# Fitting a nanobody to a small sulfur carrier

A phenylalanine sits just ahead of the closing threonine and glycines of molybdenum cofactor biosynthesis protein D, the small subunit of molybdopterin converting factor from Synechococcales. This protein is our target, and the binder is a 117-residue nanobody. Every structure and outcome here comes from computation, not measurement.

Target sequence: MLRVLLFASLRERAGWEERTLPLPSESPTARQVWEGLHLGPLLGISIAVNQQLVDADQRLKAGDELAFLPPFTGG

Starting binder: EVQLVESGGGLVQPGGSLTLSCAASGFTGVFLAWAWYRQAPGKKRELVAYIYDVNKKIYMKSVKGRFTISRDNAKNSVYLQMNSLRAEDTAVYYCAAEADDGDEYYWGQGTLVTVSS

Structure prediction before any mutation:
Amino acid sequence: MLRVLLFASLRERAGWEERTLPLPSESPTARQVWEGLHLGPLLGISIAVNQQLVDADQRLKAGDELAFLPPFTGG
Amino acid sequence: EVQLVESGGGLVQPGGSLTLSCAASGFTGVFLAWAWYRQAPGKKRELVAYIYDVNKKIYMKSVKGRFTISRDNAKNSVYLQMNSLRAEDTAVYYCAAEADDGDEYYWGQGTLVTVSS
């Protein structure tokens, strides 16, 4: 099971901010989990596992906390 | 008008510590999230630390365990405690704040941190 967190505008796009989800495979990537959420393209999305920023190819295991953050605009 | 003002930057030796602060004026609510970004010369701006709500903190790999982000909602402020500083931490540090469902973002002007002998 993964604890999946959505921040900022992703919460409203999905209609939730936190869910516990089953792993889609034995060792999925963060990209694969994102694709299963059907929230749009990954471009510009920041990813964290256990409060640490990672690349989209980061492999996940049971018990991980996976967070997605949209890009900050402006600036 | 909402303004973010950073402070606490400066010159420090390797292994030293600094506390960066950023305070908002002109906003009476509570921001949804705060972040610190940094940009070193010749490099892209990168997310250093992010705080959403009171307990949801995220750090870049190279700073986790050395930097701590925190917020004080009563003062509309965010902080970055930077310990065990390294030359690679030299950059201009920017605070950012997110209001109103991620549709409004505010940025500070930046504060320079230099880590050098």
């Amino acid at each position: 099971m993964l604890r999946v967190l959505l921040f900022a505008s992703l919460r409203e796009r999905a209609g939730w901010e936190e869910r516990t989800l089953p792993l889609p495979s034995e060792s999925p990537t963060a990209r694969q989990v994102w694709e299963g959420l059907h929230l749009g393209p990954l471009l510009g999305i920041s990813i964290a596992v256990n409060q640490q920023l990672v690349d989209a190819d980061q492999r996940l295991k049971a018990g991980d906390e996976l967070a997605f953050l949209p890009p900050f605009t402006g600036g | 008008e909402v303004q973010l003002v950073e402070s606490g930057g400066g010159l420090v030796q390797p292994g030293g510590s600094l506390t960066l602060s950023c305070a908002a004026s002109g906003f009476t609510g509570v921001f949804l999230a705060w972040a610190w970004y940094r940009q070193a010369p010749g490099k892209k701006r990168e997310l250093v630390a992010y705080i959403y709500d009171v307990n949801k903190k995220i750090y870049m790999k190279s700073v986790k365990g050395r930097f701590t982000i925190s917020r004080d909602n009563a003062k509309n402020s965010v902080y970055l405690q930077m310990n065990s500083l390294r030359a690679e931490d030299t950059a201009v540090y920017y605070c950012a704040a997110e209001a109103d469902d991620g549709d409004e973002y505010y940025w500070g002007q930046g504060t320079l941190v230099t880590v050098s002998s």

Numbering runs sequentially along each chain, without an antibody scheme. At the start, binder Ala35, Tyr37, Tyr50, Ala96, Glu98, Tyr105 and Trp107 surround target Phe72, while the binder's CDR2 lies against target Phe7, Ala48, Gln51, Leu53 and Leu69. Each design edits the best binder so far, called the incumbent, and is compared with it.

## Design 1

Problem: Judge the Y105R variant in CDR3: does predicted binding drop?

Solution: No, it holds steady, and the incumbent stays. Binder Tyr105 rests against target Phe72 and Thr73. Arginine keeps the Phe72 contact and exchanges Thr73 for a hydrogen bond to the backbone of target Pro71, apparently an even trade.

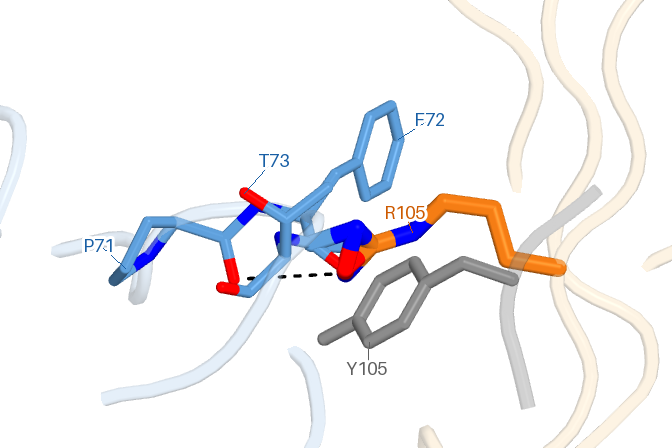
Y105R beside target Pro71, Phe72 and Thr73, with the old side chain gray, the new one orange and target residues blue. Dashes in these pictures mark polar contacts in a single prediction; the discussion ignores those that don't recur across predictions.

## Design 2

Problem: With K56R and I58V in CDR2, is the variant predicted to bind more tightly than the incumbent?

Solution: No, predicted binding is essentially unchanged, so neither edit is kept. Binder Lys56 only grazes target Glu18, whereas arginine forms a salt bridge with it and lies against target Phe7. The shorter binder Val58 loses target Leu69 but retains isoleucine's other contacts. Gain and loss may cancel.

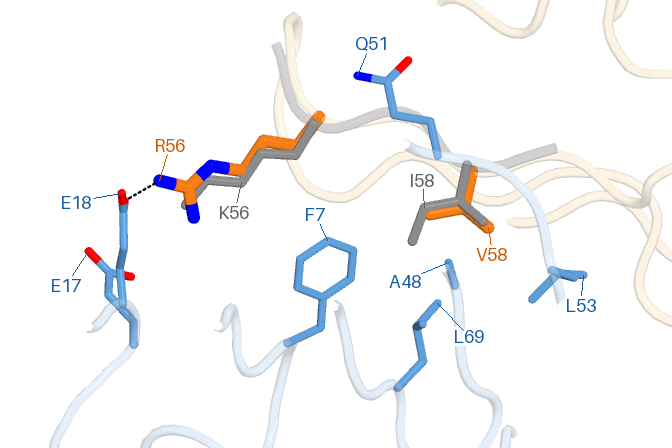
I58V and K56R among target Phe7, Glu17, Glu18, Leu53 and Leu69.

## Design 3

Problem: Is modelled complex formation favoured or disfavoured by N55Q in CDR2?

Solution: Neither; it is about the same, and the incumbent stays. Binder Asn55 scarcely reaches target Gln51, and glutamine finds no lasting partner, which suggests a peripheral position. Binder Trp107 picks up target Gly74 without evident benefit.

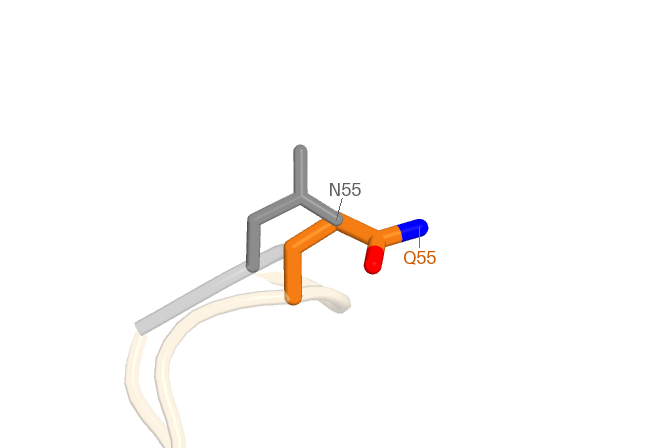
N55Q, with no target residue near enough to draw.

## Design 4

Problem: Judge the variant with Y52F and I58D in CDR2: does predicted binding drop?

Solution: Yes, it drops sharply, and the variant cannot be placed reliably on the target. Y52F removes the hydroxyl that can hydrogen-bond to target Arg11. I58D puts a charge where isoleucine meets the nonpolar target residues Phe7, Ala48, Leu53 and Leu69. Burying a carboxylate is probably costly, though the edits are not tested separately.

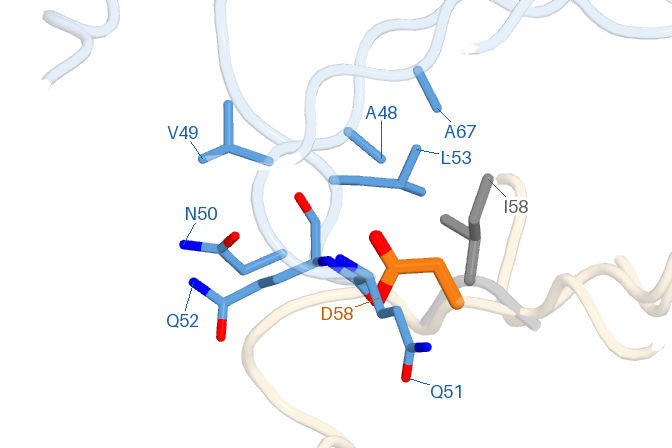
I58D laid onto the earlier design's pose, near target Ala48, Gln51 and Leu53.

## Design 5

Problem: Do Y50N and Y59D in CDR2 give tighter predicted binding than the incumbent?

Solution: No; predicted binding is far weaker, and no dependable arrangement emerges. In the incumbent, binder Tyr50 spans target Phe7, Leu69 and Phe72, while binder Tyr59 pairs backbone to backbone with target Gln51 and Leu53. Small polar replacements could undermine either feature.

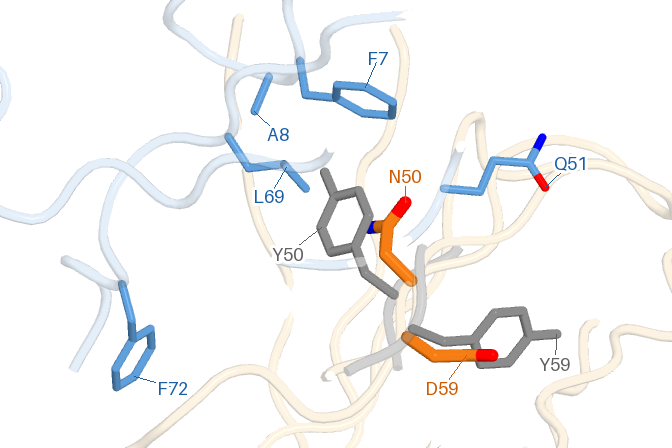
Y59D and Y50N with target Phe7, Ala8, Gln51, Leu69 and Phe72.

## Design 6

Problem: Is modelled complex formation favoured or disfavoured by A35Y in CDR1 with E98Y in CDR3?

Solution: Disfavoured. Both original residues touch target Phe72, and neither tyrosine does, although binder Tyr98 keeps target Ala8. Binder Asp100 gains a salt bridge to target Arg11 but also nears the like charge of target Glu12. The added rings may be too bulky to line the pocket together.

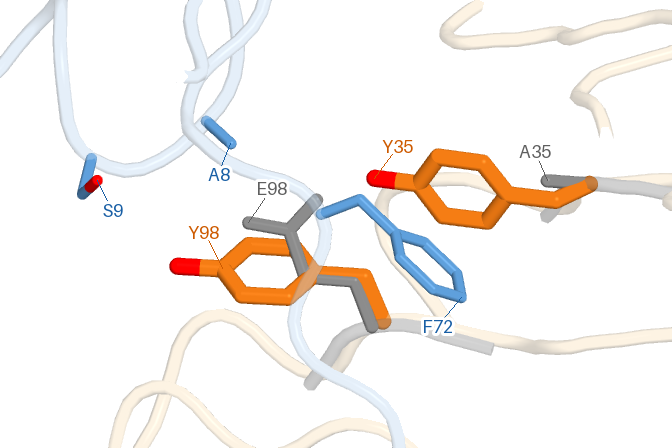
E98Y and A35Y near target Ala8, Ser9 and Phe72.

## Design 7

Problem: Judge the variant combining K56R with E98M: does predicted binding drop?

Solution: No, it holds steady, and the starting binder remains the incumbent. Binder Arg56 meets target Phe7 and forms salt bridges with target Glu17 and Glu18. Binder Met98 touches target Ala8 and Phe72, as glutamate does, and binder Tyr105 adds a hydrogen bond to the target's Pro71 backbone. The contacts do not explain why these gains bring no advantage.

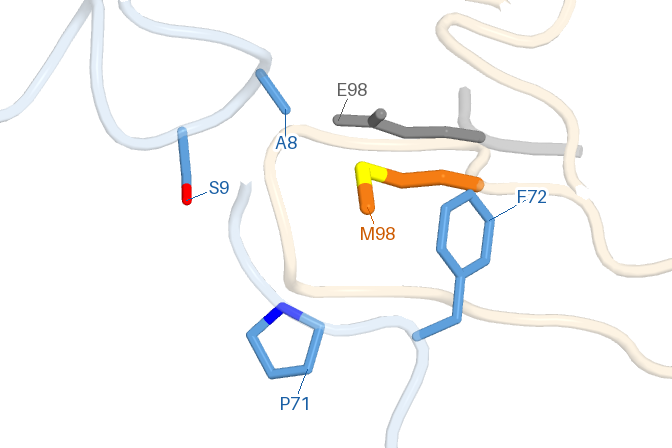
E98M beside target Ala8, Ser9, Pro71 and Phe72.

## Design 8

Problem: Is the variant with Y50V and I58A expected to bind more tightly than the incumbent?

Solution: No, expected binding is essentially unchanged, and the edits are set aside. Binder Val50 keeps target Leu69 and Phe72 but loses Phe7, while binder Ala58 holds only target Gln51 and Leu53. Binder Tyr52 loses its hydrogen bond to target Arg11, and binder Lys56 gains a salt bridge to target Glu17. This patch seems to tolerate smaller side chains that stay nonpolar.

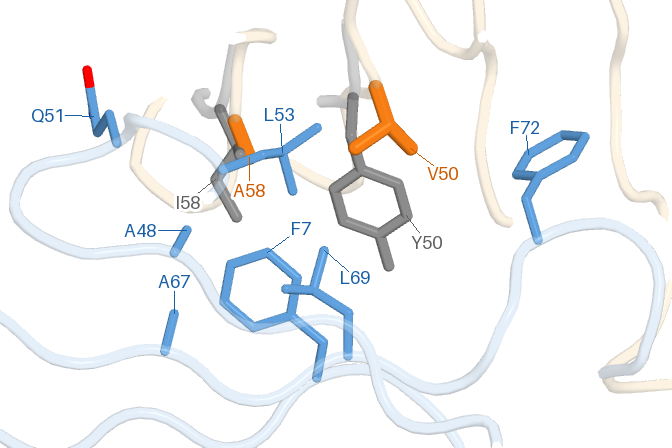
I58A and Y50V facing target Phe7, Gln51, Leu53, Leu69 and Phe72.

## Design 9

Problem: Is modelled complex formation favoured or disfavoured by Y59I with Y105W?

Solution: Disfavoured, and the variant's placement is uncertain. A branched residue enters the stretch that pairs with target Gln51 and Leu53, and a larger ring replaces the one beside target Phe72 and Thr73. Without trustworthy new contacts, the cause remains open.

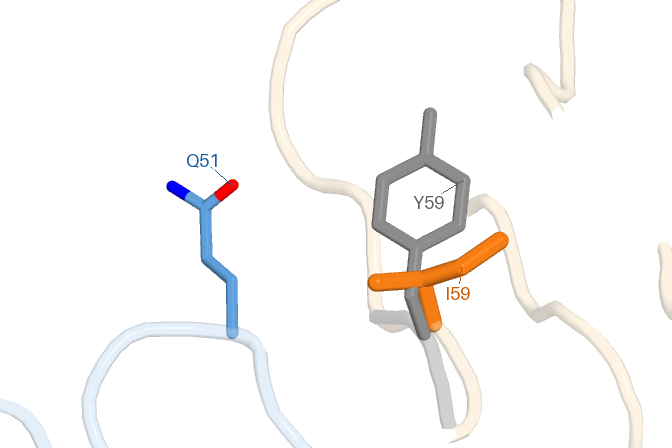
Y59I near target Gln51.

## Design 10

Problem: Judge the variant with K56R and Y105S: does predicted binding drop?

Solution: No, it climbs, and this design becomes the incumbent. Binder Ser105 still touches target Phe72 and Thr73, and now hydrogen-bonds to both the backbone and side chain of Thr73. Binder Arg56 meets target Phe7 and Glu17, binder Trp107 gains target Gly74, and binder Glu98 leaves target Ala8. A short hydroxyl side chain plausibly suits the target's tail. K56R brings no gain in its earlier pairings, which hints at serine without isolating it.

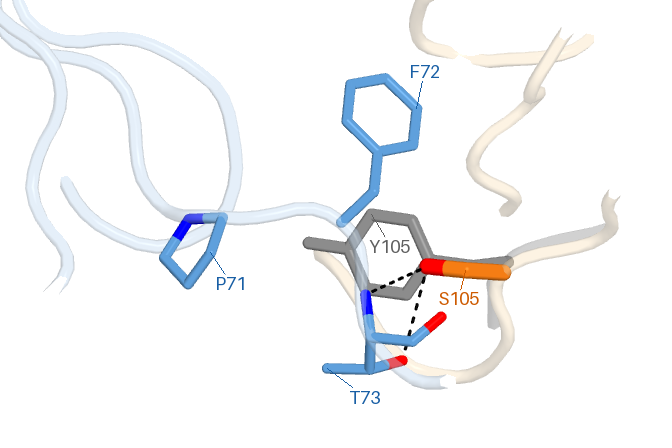
Y105S beside target Pro71, Phe72 and Thr73.

## Design 11

Problem: With Y59D in CDR2 and D101Y in CDR3, is the variant predicted to bind more tightly than the incumbent?

Solution: No; predicted binding is much weaker. Binder Tyr101 exchanges aspartate's salt bridge to target Arg11 for a hydrogen bond, removes a like charge near target Glu12, and spreads onto target Ala8 and Ser9. However, binder Asp59 loses the backbone bond to target Gln51, and binder Arg56 loses target Glu17. The frayed backbone pairing may matter, but either edit could be responsible.

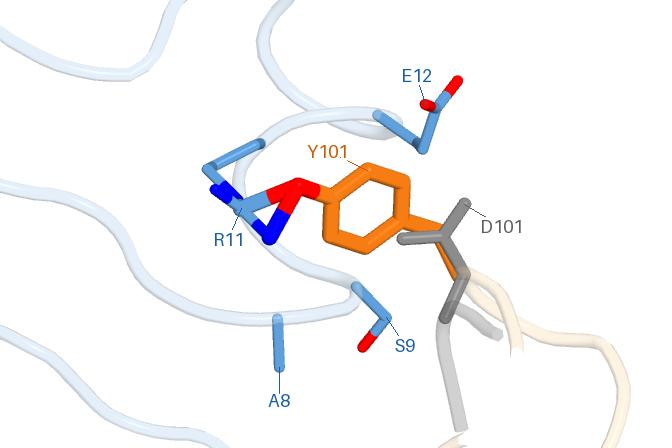
D101Y among target Ala8, Ser9, Arg11 and Glu12.

## Design 12

Problem: Is modelled complex formation favoured or disfavoured by L32I in CDR1 with Y59W?

Solution: Disfavoured. Binder Ile32 gives up leucine's contact with target Ala8, while binder Trp59 preserves the backbone pairing. Binder Arg56 also loses its salt bridge to target Glu17 and approaches target Leu5 and the positively charged Arg3. Even conservative edits can apparently shift other parts of an interface.

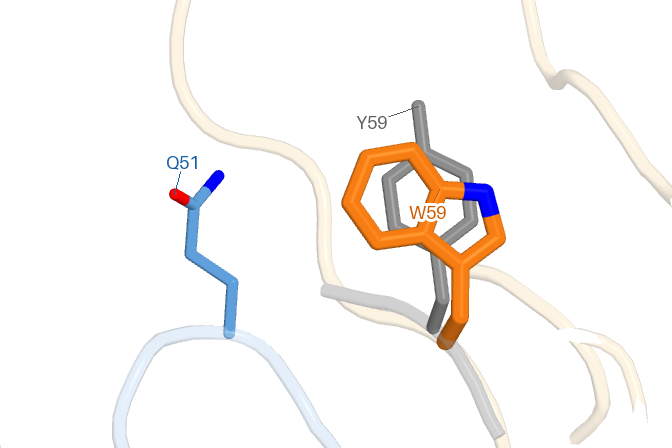
Y59W near target Gln51.

## Design 13

Problem: Judge the variant with Y50E and S105N: does predicted binding drop?

Solution: Yes, it drops. Binder Glu50 loses target Phe7 and brings a charge against nonpolar target Leu69 and Phe72. Binder Asn105 still hydrogen-bonds to target Thr73, but no longer to its backbone, and binder Tyr52 lets go of target Arg11. Either the charge or a poorer fit to the tail could account for the loss.

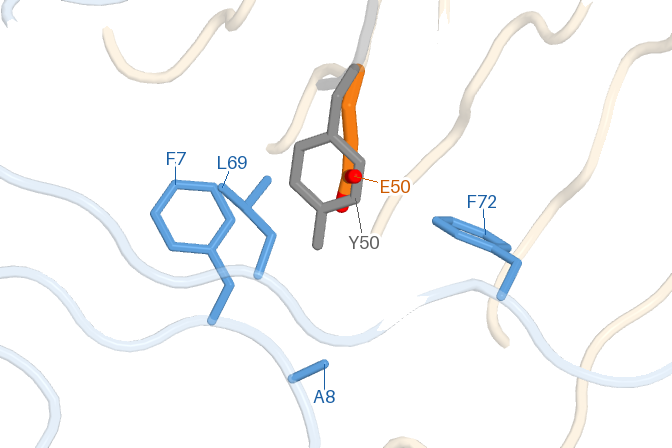
Y50E facing target Phe7, Ala8, Leu69 and Phe72.

## Design 14

Problem: Does E98M alone give tighter predicted binding than the incumbent?

Solution: Yes, the variant is predicted to bind more tightly and becomes the incumbent. Both glutamate and methionine touch target Phe72, so the likely benefit is chemical: a flexible nonpolar chain suits that ring better than a carboxylate. The gain comes even though binder Arg56 loses its salt bridge to target Glu17. Since Design 7 holds Arg56 and Met98 without improving, the benefit may depend on binder Ser105.

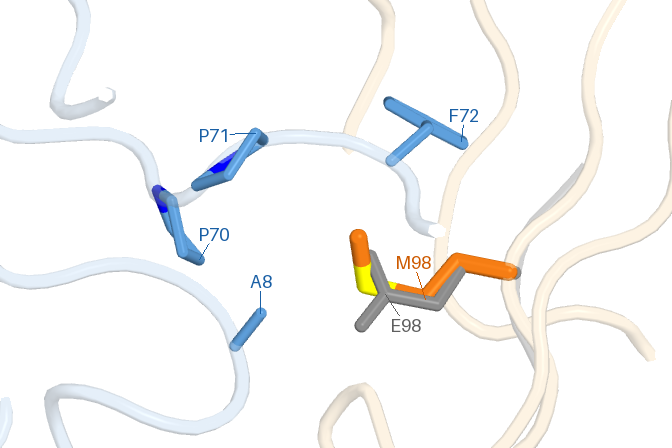
E98M beside target Ala8, Pro70, Pro71 and Phe72.

## Design 15

Problem: Is modelled complex formation favoured or disfavoured by Y59N in CDR2 with A96G in CDR3?

Solution: Strongly disfavoured. Binder Asn59 keeps the backbone pairing, but binder Gly96, lacking alanine's methyl group, hardly reaches target Phe72. Binder Arg45 and Lys64 lose hydrogen bonds to the target backbone at Gly75 and Asn50, respectively. A gap beside Phe72 is a plausible cause, though losing the tyrosine may also count.

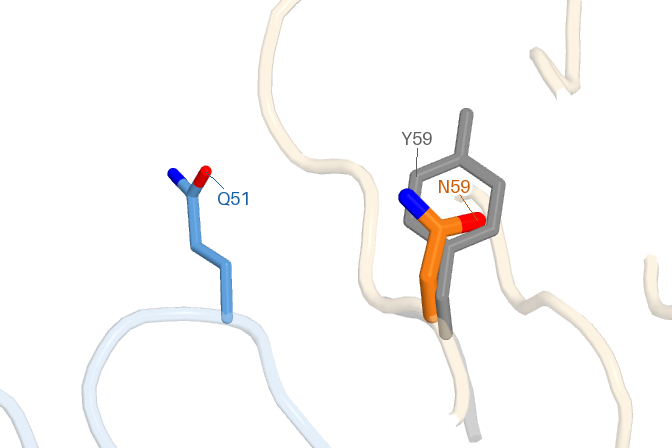
Y59N near target Gln51.

## Design 16

Problem: Judge the A96Y variant: does predicted binding drop?

Solution: Yes, it drops steeply. Binder Tyr96 still touches target Phe72, but binder Ala35 no longer does, and the hydrogen bonds to target Gly75 and Asn50 disappear again. The large ring probably pushes Phe72 out of its seat. Together with Design 15, this suggests a space sized for alanine.

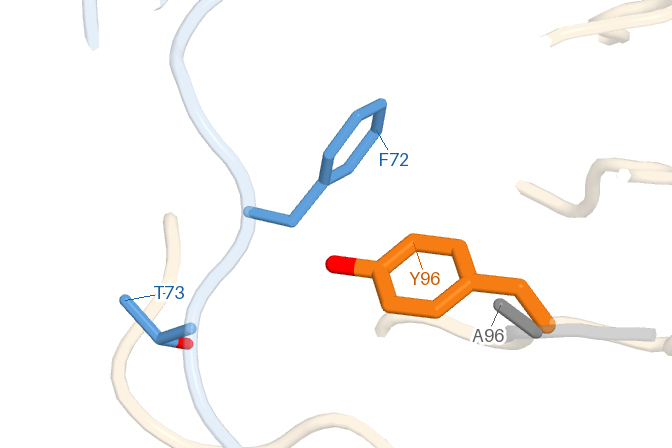
A96Y beside target Phe72 and Thr73.

## Design 17

Problem: Is the variant with Y52G and I58V expected to bind more tightly than the incumbent?

Solution: Yes, tighter binding is expected, and both edits are kept. Binder Gly52 gives up the hydrogen bond to target Arg11 and only brushes target Phe7, while binder Val58 retains all of isoleucine's partners, this time including target Leu69. Binder Tyr50 gains a hydrogen bond to the target's Pro70 backbone, and binder Leu32 reaches target Ser9. Less bulk may let neighbours settle more closely, but neither edit can take the credit alone.

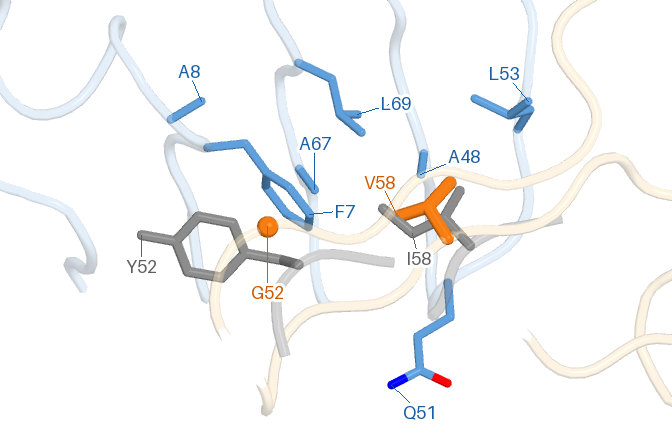
I58V and Y52G facing target Phe7, Ala48, Gln51, Leu53 and Leu69.

## Design 18

Problem: Is modelled complex formation favoured or disfavoured by R56S in CDR2?

Solution: Disfavoured, so arginine stays. Binder Arg56 lies across target Leu5 and Phe7 and forms a salt bridge with target Glu18; serine keeps only Phe7. Binder Tyr50 also loses its bond to target Pro70. Arginine's reach and charge pairing seem to outweigh any repulsion from nearby target Arg3.

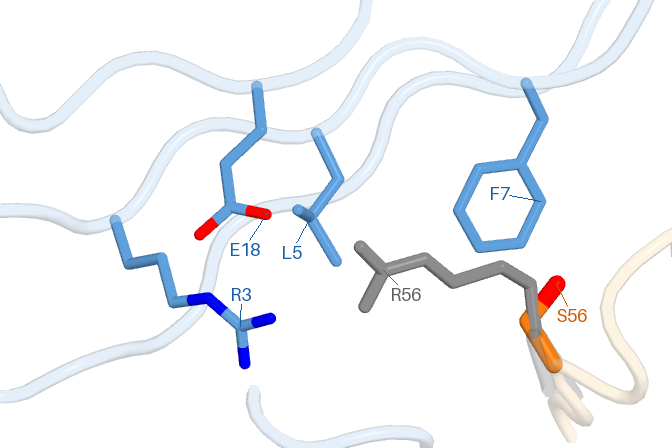
R56S among target Arg3, Leu5, Phe7 and Glu18.

## What this target wants

The best binder overall is Design 17. It carries Y52G, K56R, I58V, E98M and Y105S, and its predicted binding is far better than that of the starting nanobody.

Final binder: EVQLVESGGGLVQPGGSLTLSCAASGFTGVFLAWAWYRQAPGKKRELVAYIGDVNRKVYMKSVKGRFTISRDNAKNSVYLQMNSLRAEDTAVYYCAAMADDGDESYWGQGTLVTVSS

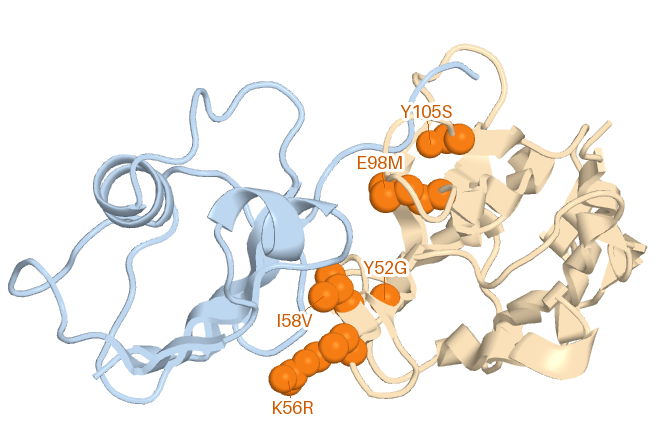
The whole final complex, with the target pale blue, the binder pale orange and side chains that differ from the start as orange spheres.

The predictions favour a snug, largely nonpolar pocket for target Phe72. Binder Ala33, Ala35 and Ala96 line it with small side chains, Tyr37, Tyr50 and Trp107 supply rings, and methionine is preferred to glutamate at position 98 once Ser105 is present. That serine hydrogen-bonds to target Thr73, while binder Trp107 and Arg45 hold the rest of the tail.

On the patch around target Phe7, Leu53 and Leu69, they favour hydrophobic side chains at binder positions 50 and 58, with glycine at 52 doing well alongside valine at 58. Binder position 56 does better with long, positive arginine than with serine. Binder Tyr59, which pairs with the target backbone at Gln51 and Leu53, is best retained: every design replacing it fares worse, although each also carries another edit.

The predictions argue against bulk at binder position 96. More tentatively, because the edits come in pairs, they also discourage glycine there, tyrosines at 35 and 98, and acidic side chains at 50, 58 or 59.